# Mutating a nanobody against a WYL domain-containing protein

The target is a WYL domain-containing protein from Thermoactinomycetaceae.

Target sequence: MVDIVLQQAVRKNEPVEIIYMDNRAGAITQRQIRIYRMTAETVKAYCYERQAVRTFRRDHILAAQRGERRRGSRQ

Starting nanobody, numbered sequentially along the chain: DVQLQASGGGSVQAGGSLRLSCVASQNLSSDVPMGWYRQVPGSQRERVALIYADRTSYAGSVEGRFTISRDNAKNSIYLQMNNLKPEDSAVYYCRAMGGRGYWGQGTQVTVSS

In silico complex, binder last:
Amino acid sequence: MVDIVLQQAVRKNEPVEIIYMDNRAGAITQRQIRIYRMTAETVKAYCYERQAVRTFRRDHILAAQRGERRRGSRQ
Amino acid sequence: DVQLQASGGGSVQAGGSLRLSCVASQNLSSDVPMGWYRQVPGSQRERVALIYADRTSYAGSVEGRFTISRDNAKNSIYLQMNNLKPEDSAVYYCRAMGGRGYWGQGTQVTVSS
């Protein structure tokens, strides 16, 4: 389940990979993120691809998987 | 658990075409995002294409040349690769991104000048 994976990533302070549905142009993207906090509706996280903190809508997170071991080395 | 089997790789001259297929062992709904990735030795796996319901996206390097498609009746996704270039040479993997996530076995694509 997406929510279980996100909650575990927060508890363990580990990166998570998400598939995210962007509102613009019907795009879907793959992001590596490190979650700072979650609400019922949002996920505030560092996005490695953007090298910035972003807010993601939880209902737009289509899939979540734990990041691979030592994947935080991505530049 | 879902098992994915990728096929359709091979050798082709630059400018040629190949079609990759990936069959899932279970019926996957269109609400399960799926995709194609590729890996050159010594590099990380790179996203090539994603599909979710009626939405697709592509890496910039393949946009306009590659097309991902999905046939839910056959539990399959495809990658049509046109105008192939030597830099497209890689092992190609399919992936289903529901649940724990699943990867297929790779299929080698080799494009020669």
């Amino acid at each position: 389940m997406v929510d279980i994976v996100l909650q575990q990533a927060v508890r363990k302070n580990e990166p998570v990979e998400i598939i995210y549905m962007d509102n613009r142009a019907g795009a879907i993207t793959q992001r590596q993120i490190r979650i700072y906090r979650m609400t019922a509706e949002t996920v505030k996280a560092y996005c490695y691809e953007r090298q910035a903190v972003r807010t993601f809508r939880r209902d737009h997170i289509l899939a979540a998987q734990r990041g691979e071991r030592r994947r935080g080395s991505r530049q | 658990d879902v098992q994915l089997q990728a096929s359709g790789g091979g050798s082709v001259q630059a400018g040629g075409s190949l079609r990759l297929s990936c069959v899932a062992s279970q019926n996957l709904s269109s609400d399960v995002p799926m995709g194609w990735y590729r890996q050159v030795p010594g590099s990380q796996r790179e996203r090539v294409a994603l599909i979710y319901a009626d939405r697709t996206s592509y890496a910039g390097s393949v946009e306009g040349r590659f097309t991902i498609s999905r046939d839910n009746a056959k539990n399959s996704i495809y990658l049509q690769m046109n105008n192939l270039k030597p830099e497209d040479s890689a092992v190609y993997y399919c992936r289903a991104m529901g649940g724990r996530g699943y990867w297929g076995q790779g299929t080698q694509v080799t494009v020669s000048s």

Every structure here is a prediction, and every effect on binding is computed from those structures rather than measured.

Round 1. What do R95K and G101S do together in the binder's CDR3 loop? Result: the pair ranks higher than the start and becomes the incumbent, the design to beat. K95 keeps arginine's salt bridge to target E17 and trades a hydrogen bond to Q65 for a salt bridge to E68. Where G101 only grazed target Q65, S101 hydrogen-bonds to E17, Q65 and E68, plausibly because a hydroxyl suits this polar patch. The pose also shifts, separating binder Y37 from target Q30, and this round cannot divide the credit.

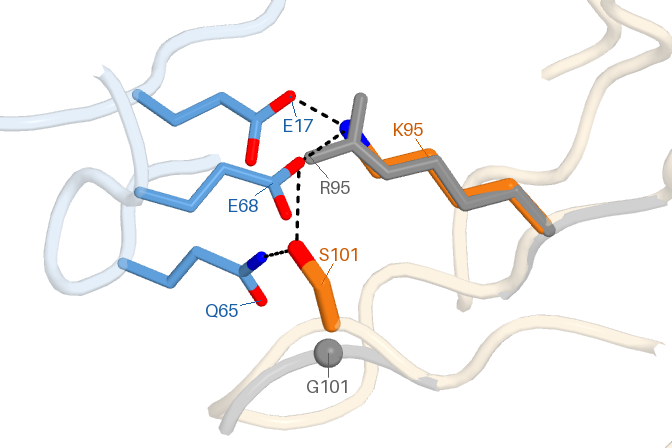
R95K and G101S near target E17, Q65 and E68, with the old binder laid onto the new pose, old side chains gray, new ones orange and target residues blue. Only one of the repeated predictions is pictured each time, with dashes for its possible hydrogen bonds; only those that persist from model to model count as bonds in the text.

Round 2. How does G98L, also in CDR3, fare? Result: it is predicted to bind better and is carried forward. Leucine keeps glycine's backbone hydrogen bond to target Q65 without adding a contact. Elsewhere, binder R47 approaches the like-charged target R31, so the contacts do not explain the gain.

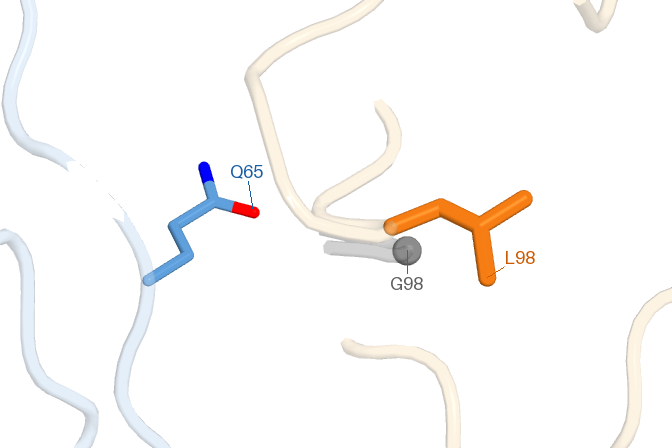
G98L beside target Q65.

Round 3. What happens with P33I in CDR1? Result: the design ranks far lower. Proline rests against target I19, whereas the isoleucine variant cannot be placed reliably on the target. Both residues are nonpolar, which suggests that proline's compact shape or rigid backbone matters.

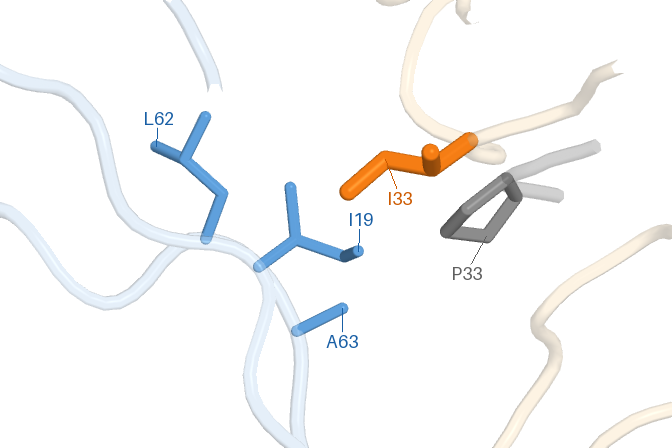
P33I with target I19, L62 and A63.

Round 4. What about Y52V in CDR2 with L98S in CDR3? Result: the pair is expected to hurt badly. Y52 lies against target I19, L62 and A63 and hydrogen-bonds to the L62 backbone, while valine reaches only I28. Binder positions 98 and 99 also lose their backbone bonds to target Q65. Valine probably covers the nonpolar patch poorly, but either mutation could be responsible.

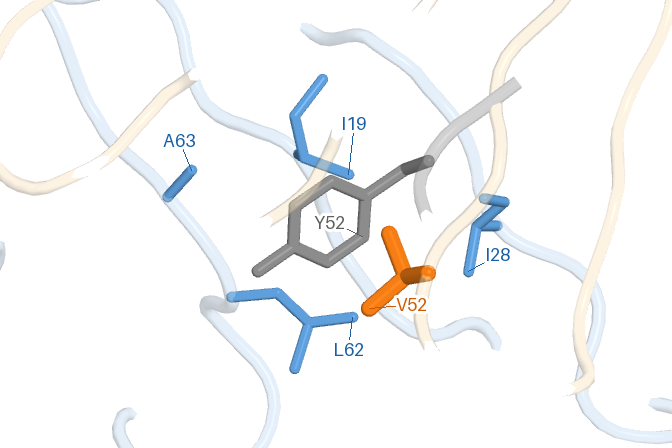
Y52V among target I19, I28, L62 and A63.

Round 5. How do L50F in CDR2 and G99I in CDR3 compare with the incumbent? Result: predicted binding is far worse. L50 nestles against target I19, I28, T29 and Q30, and the G99 backbone bonds to target Q65. With both enlarged, no dependable binding arrangement emerges, and phenylalanine's own effect stays unknown.

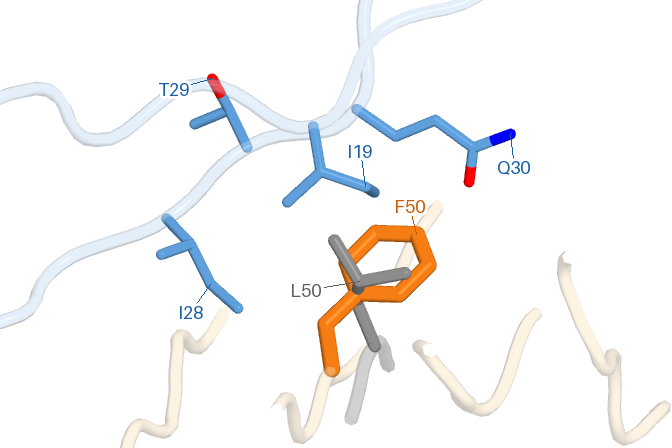
L50F with target I19, I28, T29 and Q30.

Round 6. What follows from R55L in CDR2 plus M97H in CDR3? Result: this variant ranks far lower. R55 hydrogen-bonds to the backbone of target G26 and touches G26, I28 and L62, while M97 leans on target E17, I19 and Q65. Leucine's side chain cannot hydrogen-bond, and histidine is stiffer and more polar than methionine. Either could matter, but the new complex is too uncertain to tell.

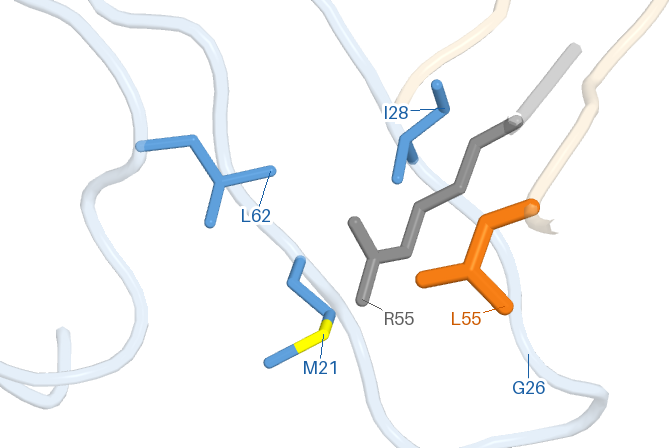
R55L near target M21, G26, I28 and L62.

Round 7. What does R55T do alone? Result: it is predicted to bind worse. Threonine still touches target G26 and I28, but loses the L62 contact and the hydrogen bond to the G26 backbone. This site seems to favor arginine's long reach and hydrogen-bonding tip.

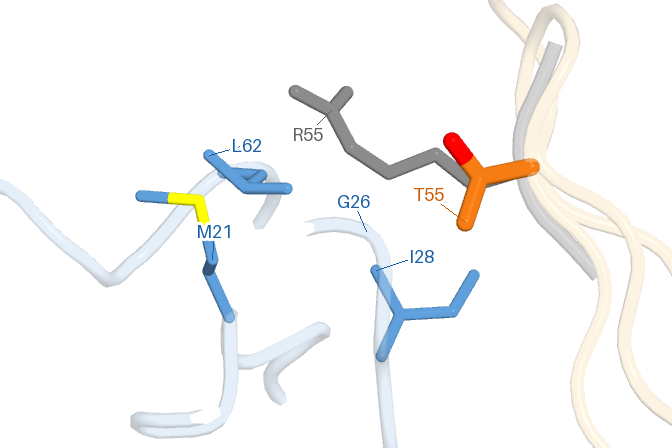
R55T near target M21, G26, I28 and L62.

Round 8. Where does R55Q with G99Q land? Result: it ranks far below the incumbent. The original residues bond to target G26 and Q65 respectively, and the model is too unsure of the variant to show what replaces those bonds. Glutamine can donate hydrogen bonds but is shorter than arginine and much bigger than glycine, so either site may suffer.

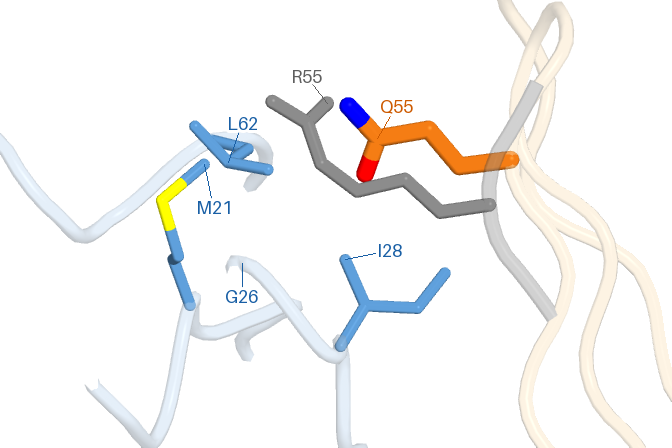
R55Q with target M21, G26, I28 and L62.

Round 9. What is the effect of R100Q in CDR3? Result: the ranking is essentially unchanged, and the incumbent stays. Glutamine preserves the backbone hydrogen bond to target Q65 and removes a positive charge near target R66. That potential repulsion apparently costs little.

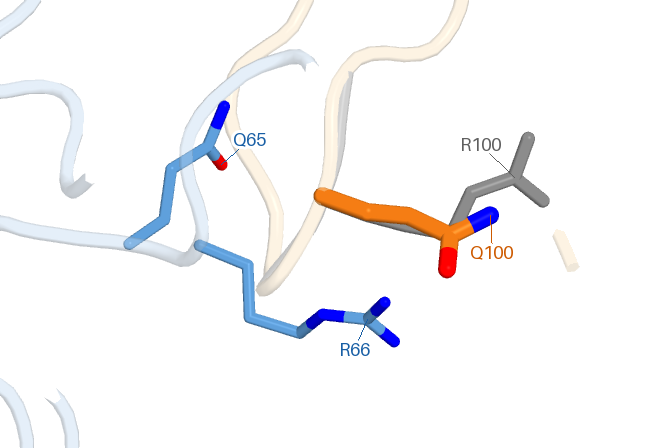
R100Q beside target Q65 and R66.

Round 10. How does the binder respond to R55V and G99L? Result: it is predicted to bind far worse. Valine cannot make arginine's side-chain bond to target G26, and leucine adds bulk where glycine's backbone meets target Q65. Both are possible causes, though there is no trustworthy pose to check them against.

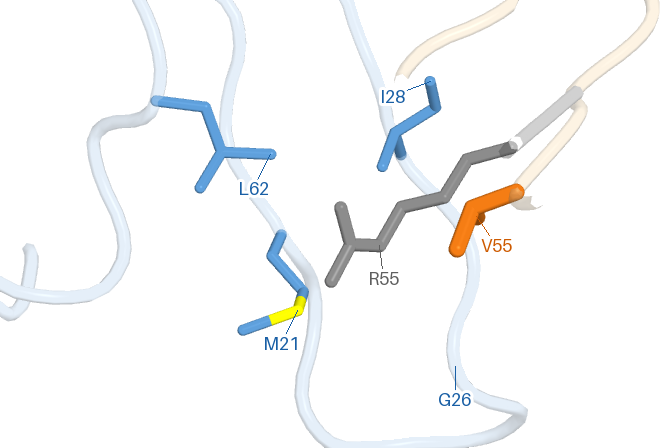
R55V with target M21, G26, I28 and L62.

Round 11. What if CDR3 takes two arginines, K95R and G99R? Result: the combination ranks far lower. R95 retains the salt bridge to target E17 and adds a hydrogen bond to Q30, while R99 touches target M1 instead of bonding to Q65. The pose shifts, and binder Y52 and L98 lose their hydrogen bonds to target L62 and Q65. The new contacts appear not to make up for these losses.

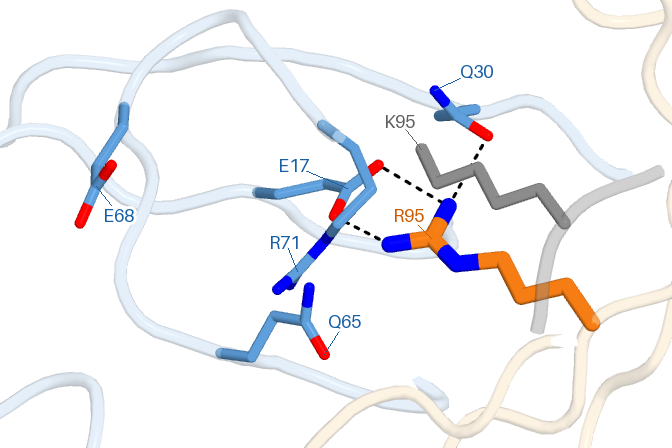
K95R among target E17, Q30, Q65, E68 and R71.

Round 12. And K95R alongside S57T in CDR2? Result: these mutations are expected to hurt greatly. In the incumbent, S57 touches target I28 and bonds to its backbone, while K95 pairs with target E17. Both replacements keep similar chemistry, yet the variant has no convincing placement. Their extra size may be the trouble, but neither is tested alone.

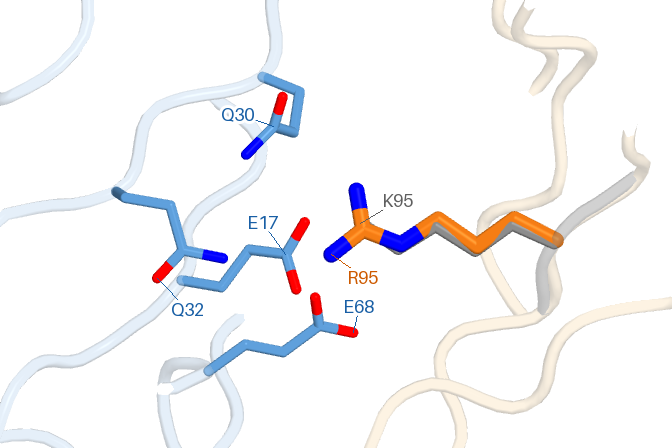
K95R near target E17, Q30, Q32 and E68, with the variant laid onto the earlier design's pose.

Round 13. What does G99I do by itself? Result: it ranks far lower. Glycine's backbone bond to target Q65 gives way to an unresolved binding mode, suggesting that this position needs glycine's small size or backbone freedom. That fits all the replacements tried here, and means the drops in rounds 5, 8, 10 and 11 cannot be pinned on the accompanying mutations.

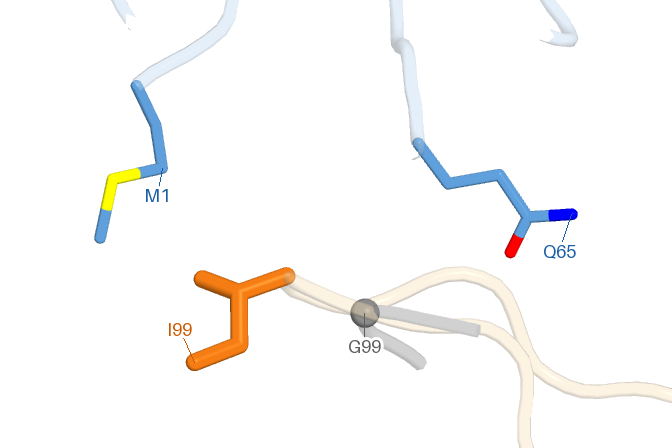
G99I with target M1 and Q65.

Round 14. How does P33L fare in CDR1? Result: predicted binding is much worse. Proline's contact with target I19 has no clear successor, because the variant's position is uncertain. As with isoleucine, a larger nonpolar side chain seems a poor substitute for the ring.

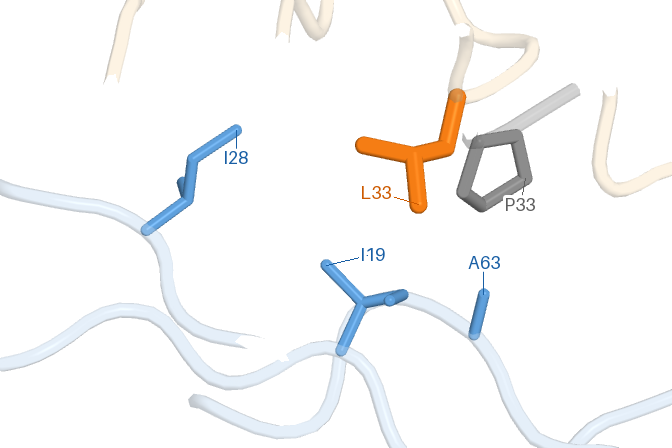
P33L with target I19, I28 and A63.

Round 15. What comes of S101G, which restores the starting residue? Result: the design ranks far lower. Serine hydrogen-bonds to target E17, Q65 and E68, whereas glycine merely brushes Q65. Binder Y37 regains its bond to target Q30, evidently without compensating. This isolates half of round 1: with K95 present, S101 matters, probably through its hydrogen bonds.

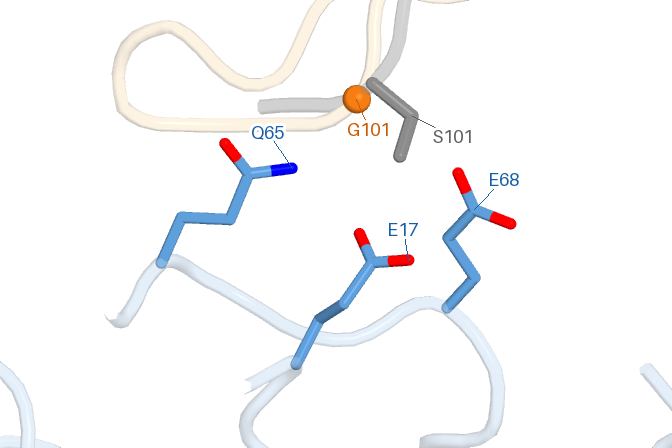
S101G beside target E17, Q65 and E68.

Round 16. What about S57G in CDR2 with R100T in CDR3? Result: the pair is expected to help and joins the incumbent. G57 gives up serine's bond to the target I28 backbone, but neighboring binder T56 forms a backbone-to-backbone bond with I28, and binder Y37 bonds to target Q30. T100 keeps the backbone bond to target Q65 and sheds the charge near R66. Removing that charge made little difference in round 9, so a CDR2 adjustment may contribute, although neither mutation is isolated.

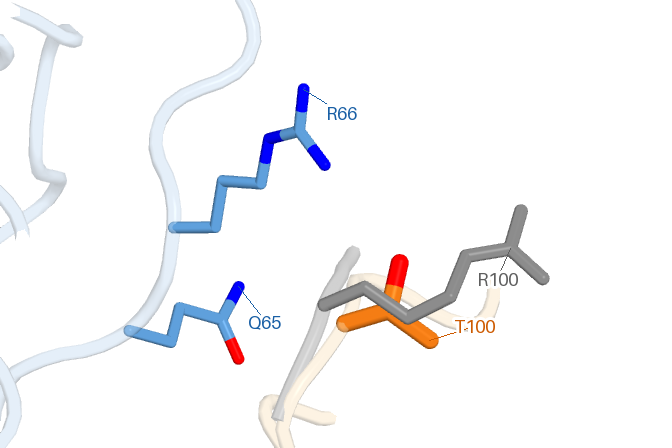
R100T beside target Q65 and R66.

The best design overall comes from round 16. It carries S57G, R95K, G98L, R100T and G101S, ranks far higher than the start, and has a confidently predicted interface.

Final sequence: DVQLQASGGGSVQAGGSLRLSCVASQNLSSDVPMGWYRQVPGSQRERVALIYADRTGYAGSVEGRFTISRDNAKNSIYLQMNNLKPEDSAVYYCKAMLGTSYWGQGTQVTVSS

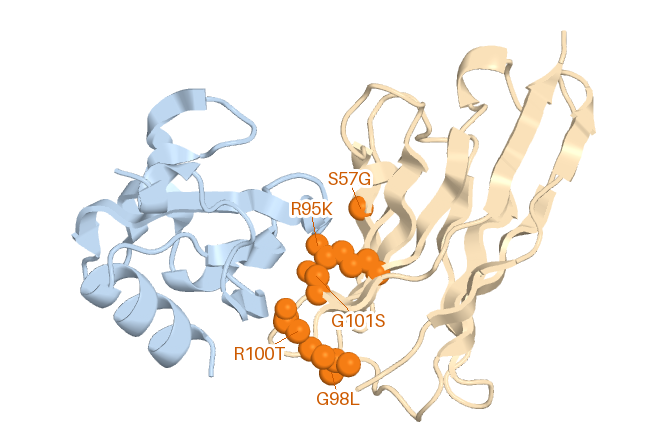
The final complex, with the target pale blue, the binder pale orange and side chains that differ from the start shown as orange spheres.

The predictions favor a binder that fits two kinds of surface on this target. Over the largely nonpolar strand face around target I19, I28 and L62, they prefer compact proline at binder position 33 and long, hydrogen-bonding arginine at 55. Nonpolar L50 and aromatic Y52 also cover this face, though neither is varied alone. Hydrogen bonds from the binder's T56 backbone and framework residues Y37 and R47 line target I28 to Q30.

At the polar patch of target E17, Q65 and E68, the favored CDR3 offers a positive charge at 95, methionine packing at 97, backbone hydrogen bonds from 99 and 100, and a small hydroxyl side chain at 101. Leucine is preferred to glycine at 98 for reasons that remain unclear, and G57 and T100 are favored as a pair. The predictions argue against enlarging P33 or G99, shortening R55 and removing the side chain of S101.